Residue Substitutions in a Minibinder Against a Moumouvirus Ankyrin Repeat Protein

The target is an ankyrin repeat protein from Moumouvirus, and the binder is a minibinder of 66 residues.

Target sequence: MDNASRFGNINTLNWWLNSGLKLEYSENSIALCYGDSRDVLNWWINSDLTIKIPNNIIPLLCKEKNVIMLDWWLKSGLKFKFDSDEILRIIYNDLDPDNYHNILKCFENNHIKLGEYKE

Starting binder sequence: SRSKRILIEMAKDPLVLDPAEYIYKAIEAGDTDLVYRVVSHMRKSPLFDDFADDLDRVEKAFSAEN

In silico complex, binder last:
């Protein structure tokens, strides 16, 4: 199921659900940090399957500057974890922190305080 | 084996990568009924119509090996 999810193949995901087969998937099914994967992630939310949450999804989305998917994850109600100091290092170790302006705004709009950068 | 080699070639296409890997693992586990059941389920879906010949070759090779 991981590759069907990675490539956005909703019809293949539905085939798996209807197959009666033992479903085998990992956190890689939803560790999607490139482009817009909201349709696939919404499929997982609606599937009643156990969601296997990637440990590193939030810092990966920040590194990719993927505001759309970051906003989705922050609103998802999923029990993800991240290290705010890691996020601050990603943002402020750049030569121009303004490259991450929309990422910072995304956290602010979702009422998440990252704290102060300590470097 | 020939059935496993056919599955490796099929797995180069992302559409069938996961089902091909599932069949490959079923062959390794010696679960004959699971192999035929997955192939049958794939044949029932129009999603895999372009792989019908490959599924026939896998099933034929697997039957000859078991």
């Amino acid at each position: 199921m991981d590759n069907a999810s990675r490539f956005g193949n909703i019809n293949t995901l539905n085939w798996w659900l209807n197959s009666g087969l033992k479903l085998e998937y990992s956190e890689n099914s939803i560790a999607l940090c490139y482009g817009d994967s909201r349709d696939v992630l919404n499929w997982w939310i609606n599937s009643d399957l156990t969601i296997k949450i990637p440990n590193n999804i939030i810092p990966l989305l920040c590194k990719e500057k993927n505001v759309i998917m970051l906003d989705w994850w922050l609103k998802s109600g999923l029990k993800f974890k991240f290290d705010s100091d890691e996020i601050l290092r990603i943002i402020y170790n750049d030569l121009d922190p303004d490259n991450y302006h929309n990422i910072l705004k995304c956290f602010e709009n979702n009422h998440i305080k990252l704290g102060e950068y300590k470097e | 084996s020939r059935s496993k080699r056919i599955l490796i070639e099929m797995a180069k296409d992302p559409l069938v990568l996961d089902p091909a890997e599932y069949i490959y693992k079923a062959i390794e586990a010696g679960d004959t009924d699971l192999v035929y059941r997955v192939v049958s389920h794939m044949r029932k879906s129009p999603l895999f119509d372009d792989f019908a010949d490959d599924l026939d070759r896998v099933e034929k090779a697997f039957s000859a090996e078991n």

Every structure and every binding effect described here is computed; none has been measured.

Step 1 tests H41A. With H41A, the binder is predicted to bind the target more tightly. Binder residue 41 lies in helix 3. In the starting design, the H41 side chain hydrogen-bonds to the backbone of target S19 and packs against that residue, while the backbone of H41 hydrogen-bonds to target W15. Alanine keeps only the link to W15. The lost contacts do not explain a gain; one possibility is that a small nonpolar side chain avoids the cost of burying a polar one. H41A joins the baseline.

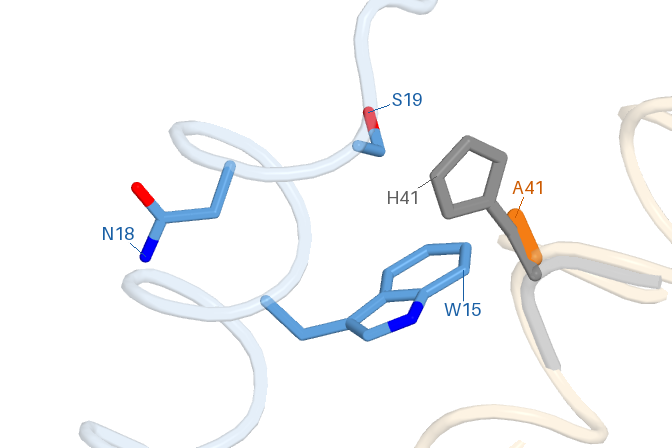
Close-up of H41A, with the old side chain in gray, the new one in orange and target residues W15, N18 and S19 in blue. These views use one predicted model apiece and draw its polar contacts as dashes; the text follows the consensus of the predictions, so the two can differ.

Step 2 tests I27V. In terms of predicted binding, I27V is neither a gain nor a loss relative to the baseline. Position 27 is in binder helix 2, and neither isoleucine nor valine holds a lasting contact with the target. A modest trim of one aliphatic side chain away from the interface would be expected to matter little. The baseline stays as it was.

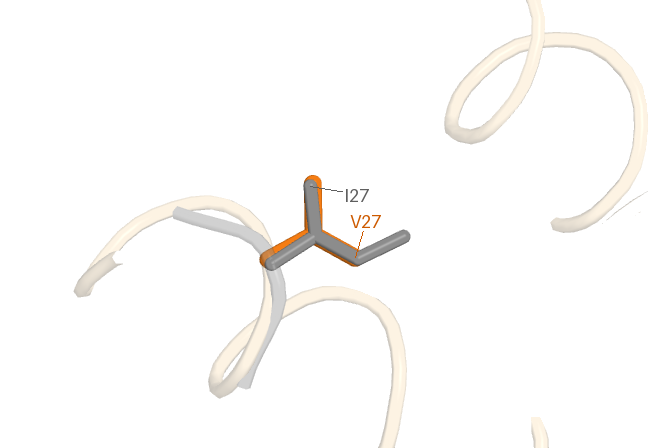
Close-up of I27V; no target residue is close enough to be drawn.

Step 3 tests D18V + P19S. The D18V + P19S variant, set against the baseline, is a far weaker binder of the target in the prediction. Both positions are in helix 2. The D18 side chain hydrogen-bonds to the backbone of target M1, D2, N3 and A4 and to the side chain of N3, and it also packs on M1, N3 and W16. P19 packs on target W15 and W16. With the pair in place, the model finds no reliable placement for the binder. Valine cannot form the hydrogen bonds of aspartate, and serine offers the tryptophans little nonpolar surface, but the two effects cannot be separated. Neither substitution is kept.

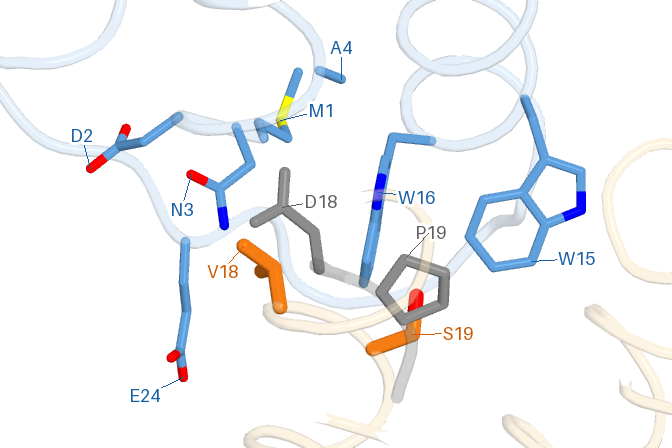
Close-up of D18V and P19S, with target residues M1, D2, N3, A4, W15, W16 and E24.

Step 4 tests D18K + V38M + L47T. Once D18K + V38M + L47T is made, the modelled interaction with the target is severely undermined. D18 holds the start of the target chain as before. V38, in helix 3, packs on target L21, and L47, in a loop, packs on target N11 and T12. The variant yields no dependable pose. Lysine replaces a negative charge with a positive one at position 18, which plausibly contributes, though the other two changes may share the blame. The baseline is unchanged.

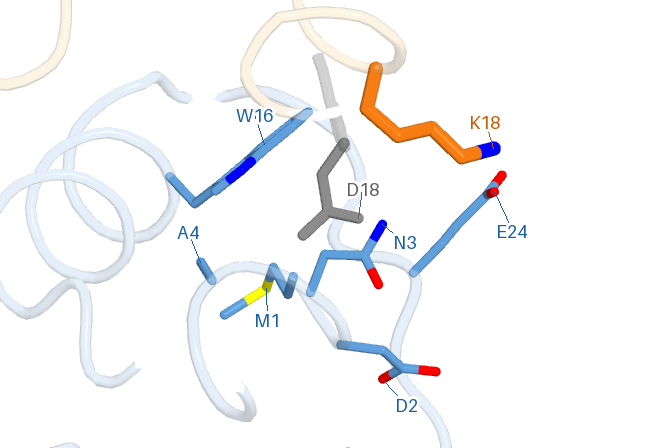
Close-up of D18K, with target residues M1, D2, N3, A4, W16 and E24.

Step 5 tests L15F + S45V. With L15F + S45V, the binder is expected to bind the target more tightly. Both positions are in loops, and both begin with only marginal contact: L15 near target N9 and T12, S45 near target W15. In the new model, F15 packs on N9 and V45 packs on W15. Larger nonpolar side chains probably cover more of the target at both places, but the gain belongs to the pair. Both substitutions are carried forward.

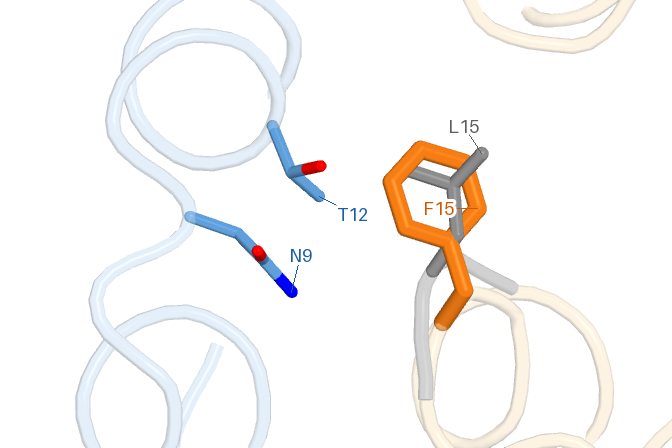
Close-up of L15F, with target residues N9 and T12.

Step 6 tests L47K. In terms of predicted binding, L47K is a large step backward from the baseline. L47 now packs on target N11, T12 and W15. Lysine hydrogen-bonds to N11 and still packs on it, but no longer covers T12 or W15. Elsewhere, the backbone of F15 gains a hydrogen bond to T12, while D18 loses its bond to the backbone of D2 and P19 loses its packing on W16. A charged side chain is likely a poor replacement for a nonpolar one beside a tryptophan. Leucine stays.

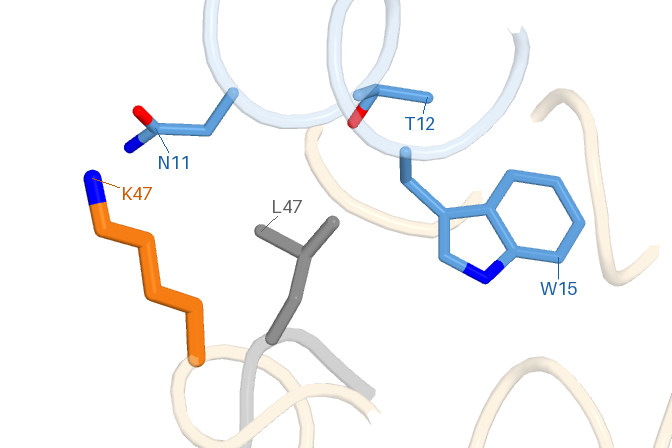
Close-up of L47K, with target residues N11, T12 and W15.

Step 7 tests T32S. The T32S variant, set against the baseline, is predicted to be an equivalent binder of the target. Position 32 is in helix 3 and has no stable contact with the target in either form. Removing one methyl group there leaves the interface with little reason to change. The baseline keeps threonine.

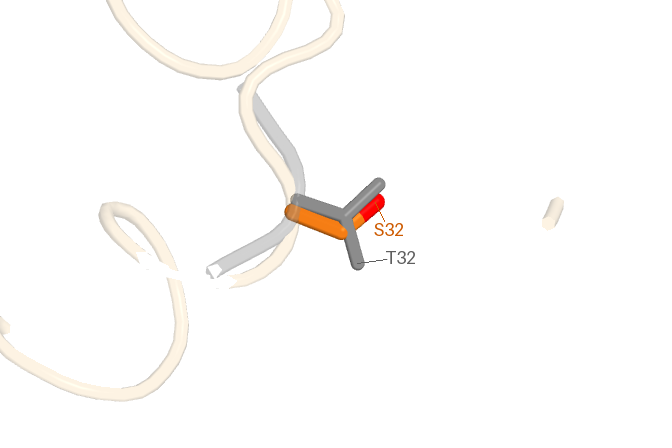
Close-up of T32S; no target residue is close enough to be drawn.

Step 8 tests Y22Q + A41G. Once Y22Q + A41G is made, the predicted interaction with the target is badly undermined. In helix 2, binder Y22 packs on target W16 and E24, and its side chain hydrogen-bonds to the backbone of target K22. In helix 3, A41 packs on target W15 and bonds to it through its backbone. The variant has no trustworthy docked position. Glutamine lacks the aromatic ring of tyrosine, and glycine has no side chain to pack, so either change could be responsible. Neither is kept.

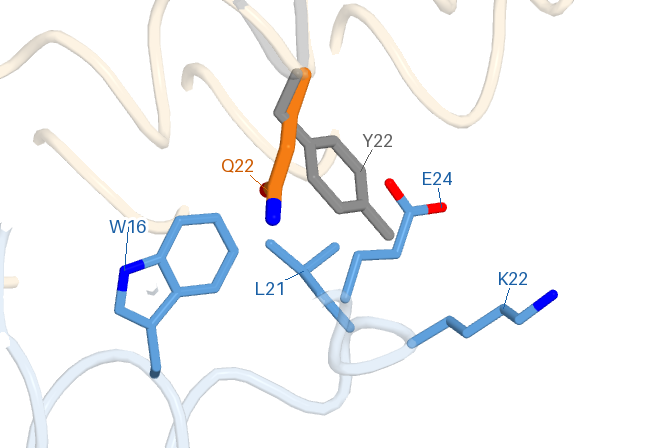
Close-up of Y22Q, laid onto the earlier design's pose, with target residues W16, L21, K22 and E24.

Step 9 tests Y22V + L47Q. With Y22V + L47Q, the binder is predicted to bind the target far less tightly. V22 still packs on target W16 but loses E24 and the hydrogen bond to the backbone of K22. Q47 keeps N11 and loses T12 and W15. Around them, P14 gains a backbone hydrogen bond to N9, L17 packs on F7 and D18 packs on A4, while F15 leaves N9, D18 loses its bond to the N3 side chain and P19 leaves W16. Valine has neither the ring nor the hydroxyl of tyrosine, a likely part of the loss. The baseline stands.

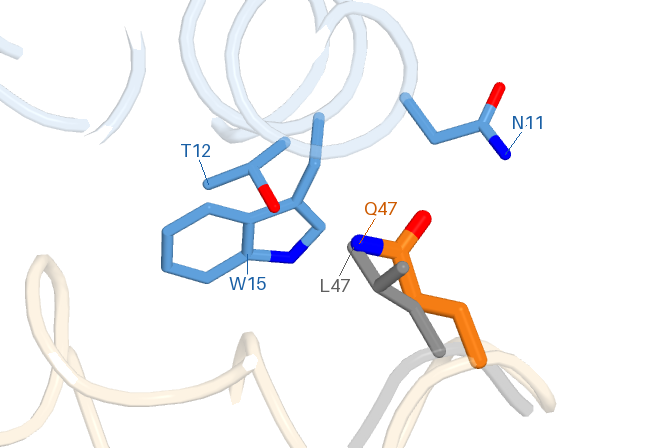
Close-up of L47Q, with target residues N11, T12 and W15.

Step 10 tests F15G + D18K + M42R. In terms of predicted binding, F15G + D18K + M42R is a large step backward from the baseline. Before the change, F15 packs on target N9, D18 grips residues M1 to A4, and M42, in helix 3, packs on target W15. Afterward, no binding pose can be relied on. Two nonpolar contacts are replaced by glycine and a charged arginine, and the charge at position 18 is reversed; the model does not show which matters most. None is carried forward.

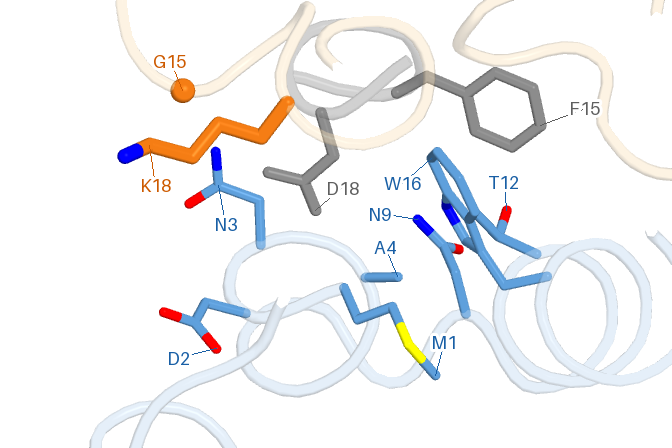
Close-up of D18K and F15G, with target residues M1, D2, N3, A4, N9, T12 and W16.

Step 11 tests L17E + Y22E + R37Q. The L17E + Y22E + R37Q variant, set against the baseline, is modelled as a far weaker binder of the target. L17, in helix 2, packs on target N3; glutamate there hydrogen-bonds to N3 instead. R37, in helix 3, only grazes target G20 and L21, whereas Q37 packs on L21. At position 22, the tyrosine contacts give way to a negative charge close to target E24. That repulsion is a plausible cause, although the three changes are not tested apart. The baseline is retained.

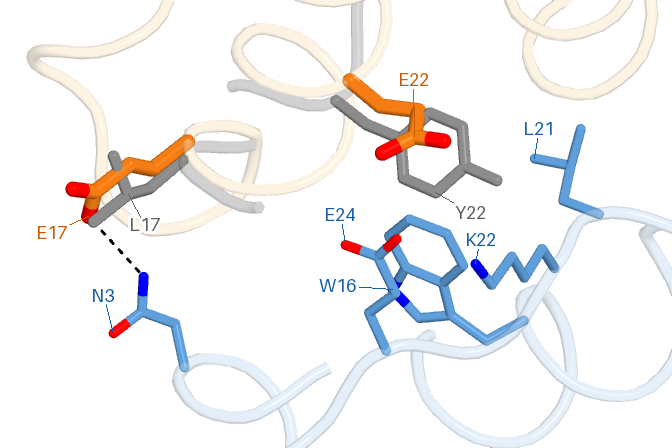
Close-up of Y22E and L17E, with target residues N3, W16, L21, K22 and E24.

Step 12 tests F15L + L17A + D18N. Once F15L + L17A + D18N is made, the expected interaction with the target is severely undermined. F15 packs on target N9, L17 on target N3, and D18 holds the backbone of M1 to A4. The variant gives no pose worth trusting. Asparagine is close to aspartate in size but carries no charge, and the other two changes shrink nonpolar surface, so the loss may be shared. All three are dropped.

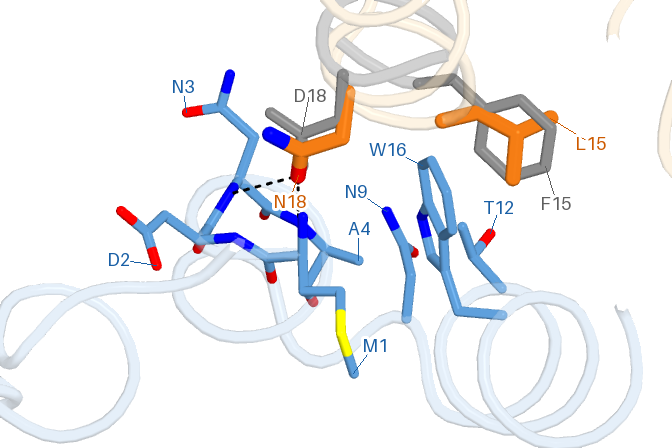
Close-up of D18N and F15L, with target residues M1, D2, N3, A4, N9, T12 and W16.

Step 13 tests L34F + R37N + V38I. With L34F + R37N + V38I, the binder is predicted to bind the target far less tightly. All three positions are in helix 3. F34 gains packing on target L21 and K22, N37 merely brushes L21, and I38 has only light contact with W15 and L21 where V38 packed on L21. D18 gains contacts with A4 and W16, and E21 a hydrogen bond to N3, but D18 loses its bonds to the D2 backbone and the N3 side chain, and F15 loses N9. Added bulk in helix 3 may disturb the contacts of helix 2. The baseline is unchanged.

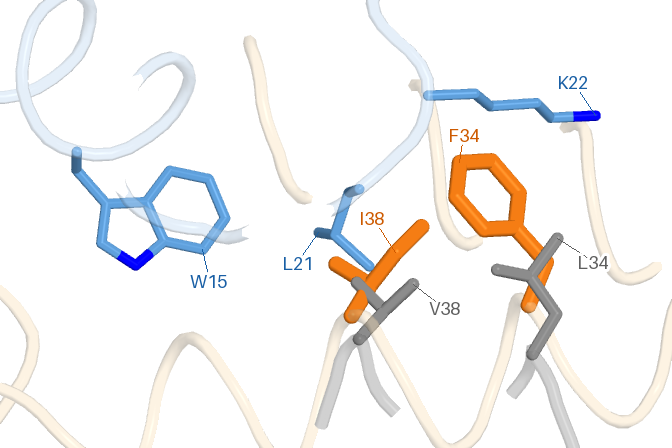
Close-up of L34F and V38I, with target residues W15, L21 and K22.

Step 14 tests F15P. In terms of predicted binding, F15P is a large step backward from the baseline. This single change replaces the phenylalanine that packs on target N9, and the model no longer places the binder with any confidence. Proline lacks the aromatic ring and is more rigid, either of which could account for the loss. Phenylalanine stays.

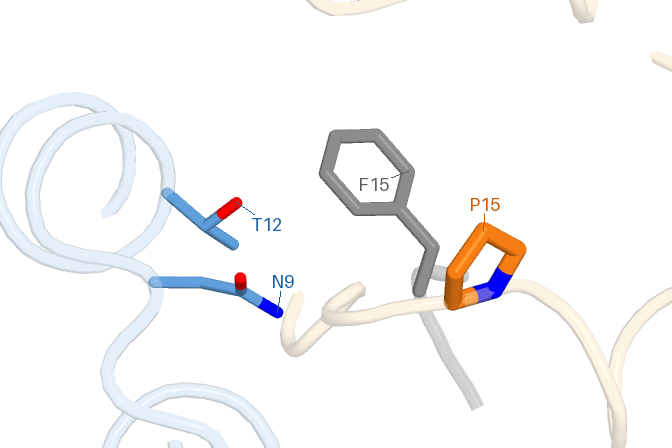
Close-up of F15P, laid onto the earlier design's pose, with target residues N9 and T12.

Step 15 tests P19Y + R37M. The P19Y + R37M variant, set against the baseline, is a far weaker binder of the target by prediction. P19 packs on target W15 and W16, and R37 lies at the margin near G20 and L21. With both replaced, the docked arrangement is uncertain. Tyrosine may be too large for the space beside the two tryptophans, but R37M is not ruled out as a cause. Neither is kept.

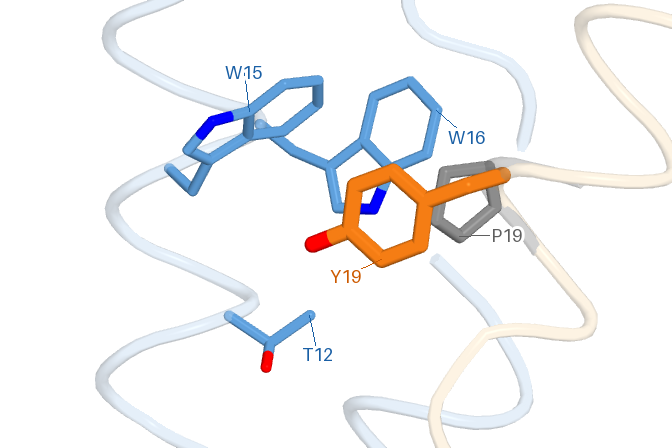
Close-up of P19Y, with target residues T12, W15 and W16.

Step 16 tests P19I + I27V + T32S. Once P19I + I27V + T32S is made, the predicted interaction with the target is strengthened. I19 packs on the same two tryptophans, W15 and W16, as proline did, and positions 27 and 32 still make no lasting contact. K25 gains a salt bridge with target E24, while D18 loses its bond to the D2 backbone and L47 its packing on W15. Since I27V and T32S were each neutral alone on earlier baselines, P19I is the likeliest source of the gain, perhaps through its larger nonpolar side chain. All three are carried forward.

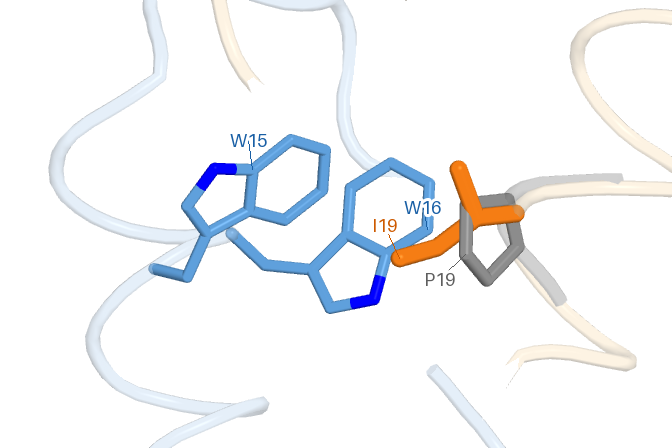
Close-up of P19I, with target residues W15 and W16.

Step 17 tests D18E + L47Y. With D18E + L47Y, the binder is predicted to bind the target less tightly. E18 keeps hydrogen bonds to the backbone of M1, N3 and A4 and adds D2, but loses the N3 side chain and sits near the like charge of D2. Y47 packs on N11 and W15 and hydrogen-bonds to the N11 backbone, while L17 no longer packs on N3. The longer acid, with its charge close to D2, may explain part of the loss, but Y47 cannot be cleared. The baseline remains.

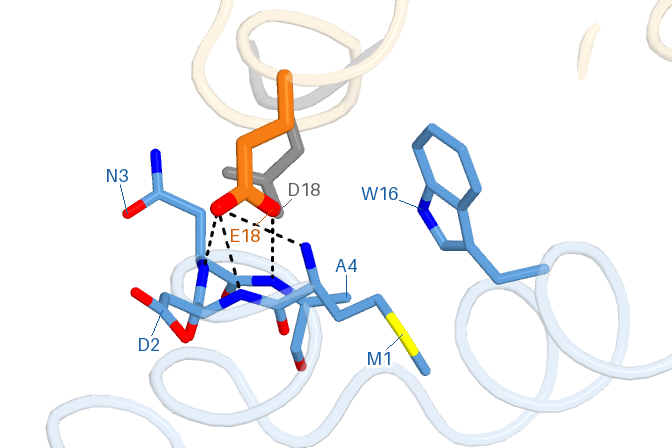
Close-up of D18E, with target residues M1, D2, N3, A4 and W16.

The best design is therefore the one from step 16, carrying H41A, L15F, S45V, P19I, I27V and T32S. It is predicted to bind far better than the starting design, and its interface is modelled with confidence.

Final binder sequence: SRSKRILIEMAKDPFVLDIAEYIYKAVEAGDSDLVYRVVSAMRKVPLFDDFADDLDRVEKAFSAEN

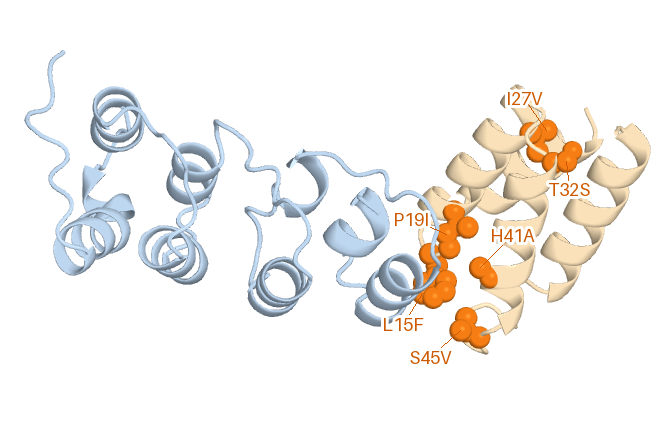
The whole final complex, with the target in pale blue, the binder in pale orange and the side chains that differ from the start as orange spheres.

For this target, the predictions favor a binder that joins a nonpolar surface to a few well-placed polar contacts. The nonpolar surface centers on target W15 and W16, covered by I19, Y22, A41, M42, V45 and F48. At position 19, isoleucine appears to suit the tryptophans better than proline, while serine and tyrosine both appear in losing combinations. Position 41 favors a small alanine over histidine; glycine fails only alongside Y22Q. In the loops, position 15 favors phenylalanine against N9, and proline alone is enough to spoil the prediction. Position 47 favors leucine: lysine alone is costly, and threonine, glutamine and tyrosine appear only in combinations that lose.

The polar contacts center on D18, which holds the start of the target chain. Valine, lysine, asparagine and glutamate all accompany losses there, so a short acidic side chain seems best, although none was tested alone. Y22 combines an aromatic ring with a hydrogen bond to the K22 backbone, and K25 offers a positive charge to E24. The predictions advise against placing a negative charge near E24, a charged side chain at position 47, or added bulk in helix 3 near L21, the last with more doubt because those changes came together. Positions 27 and 32, away from the target, tolerate small changes.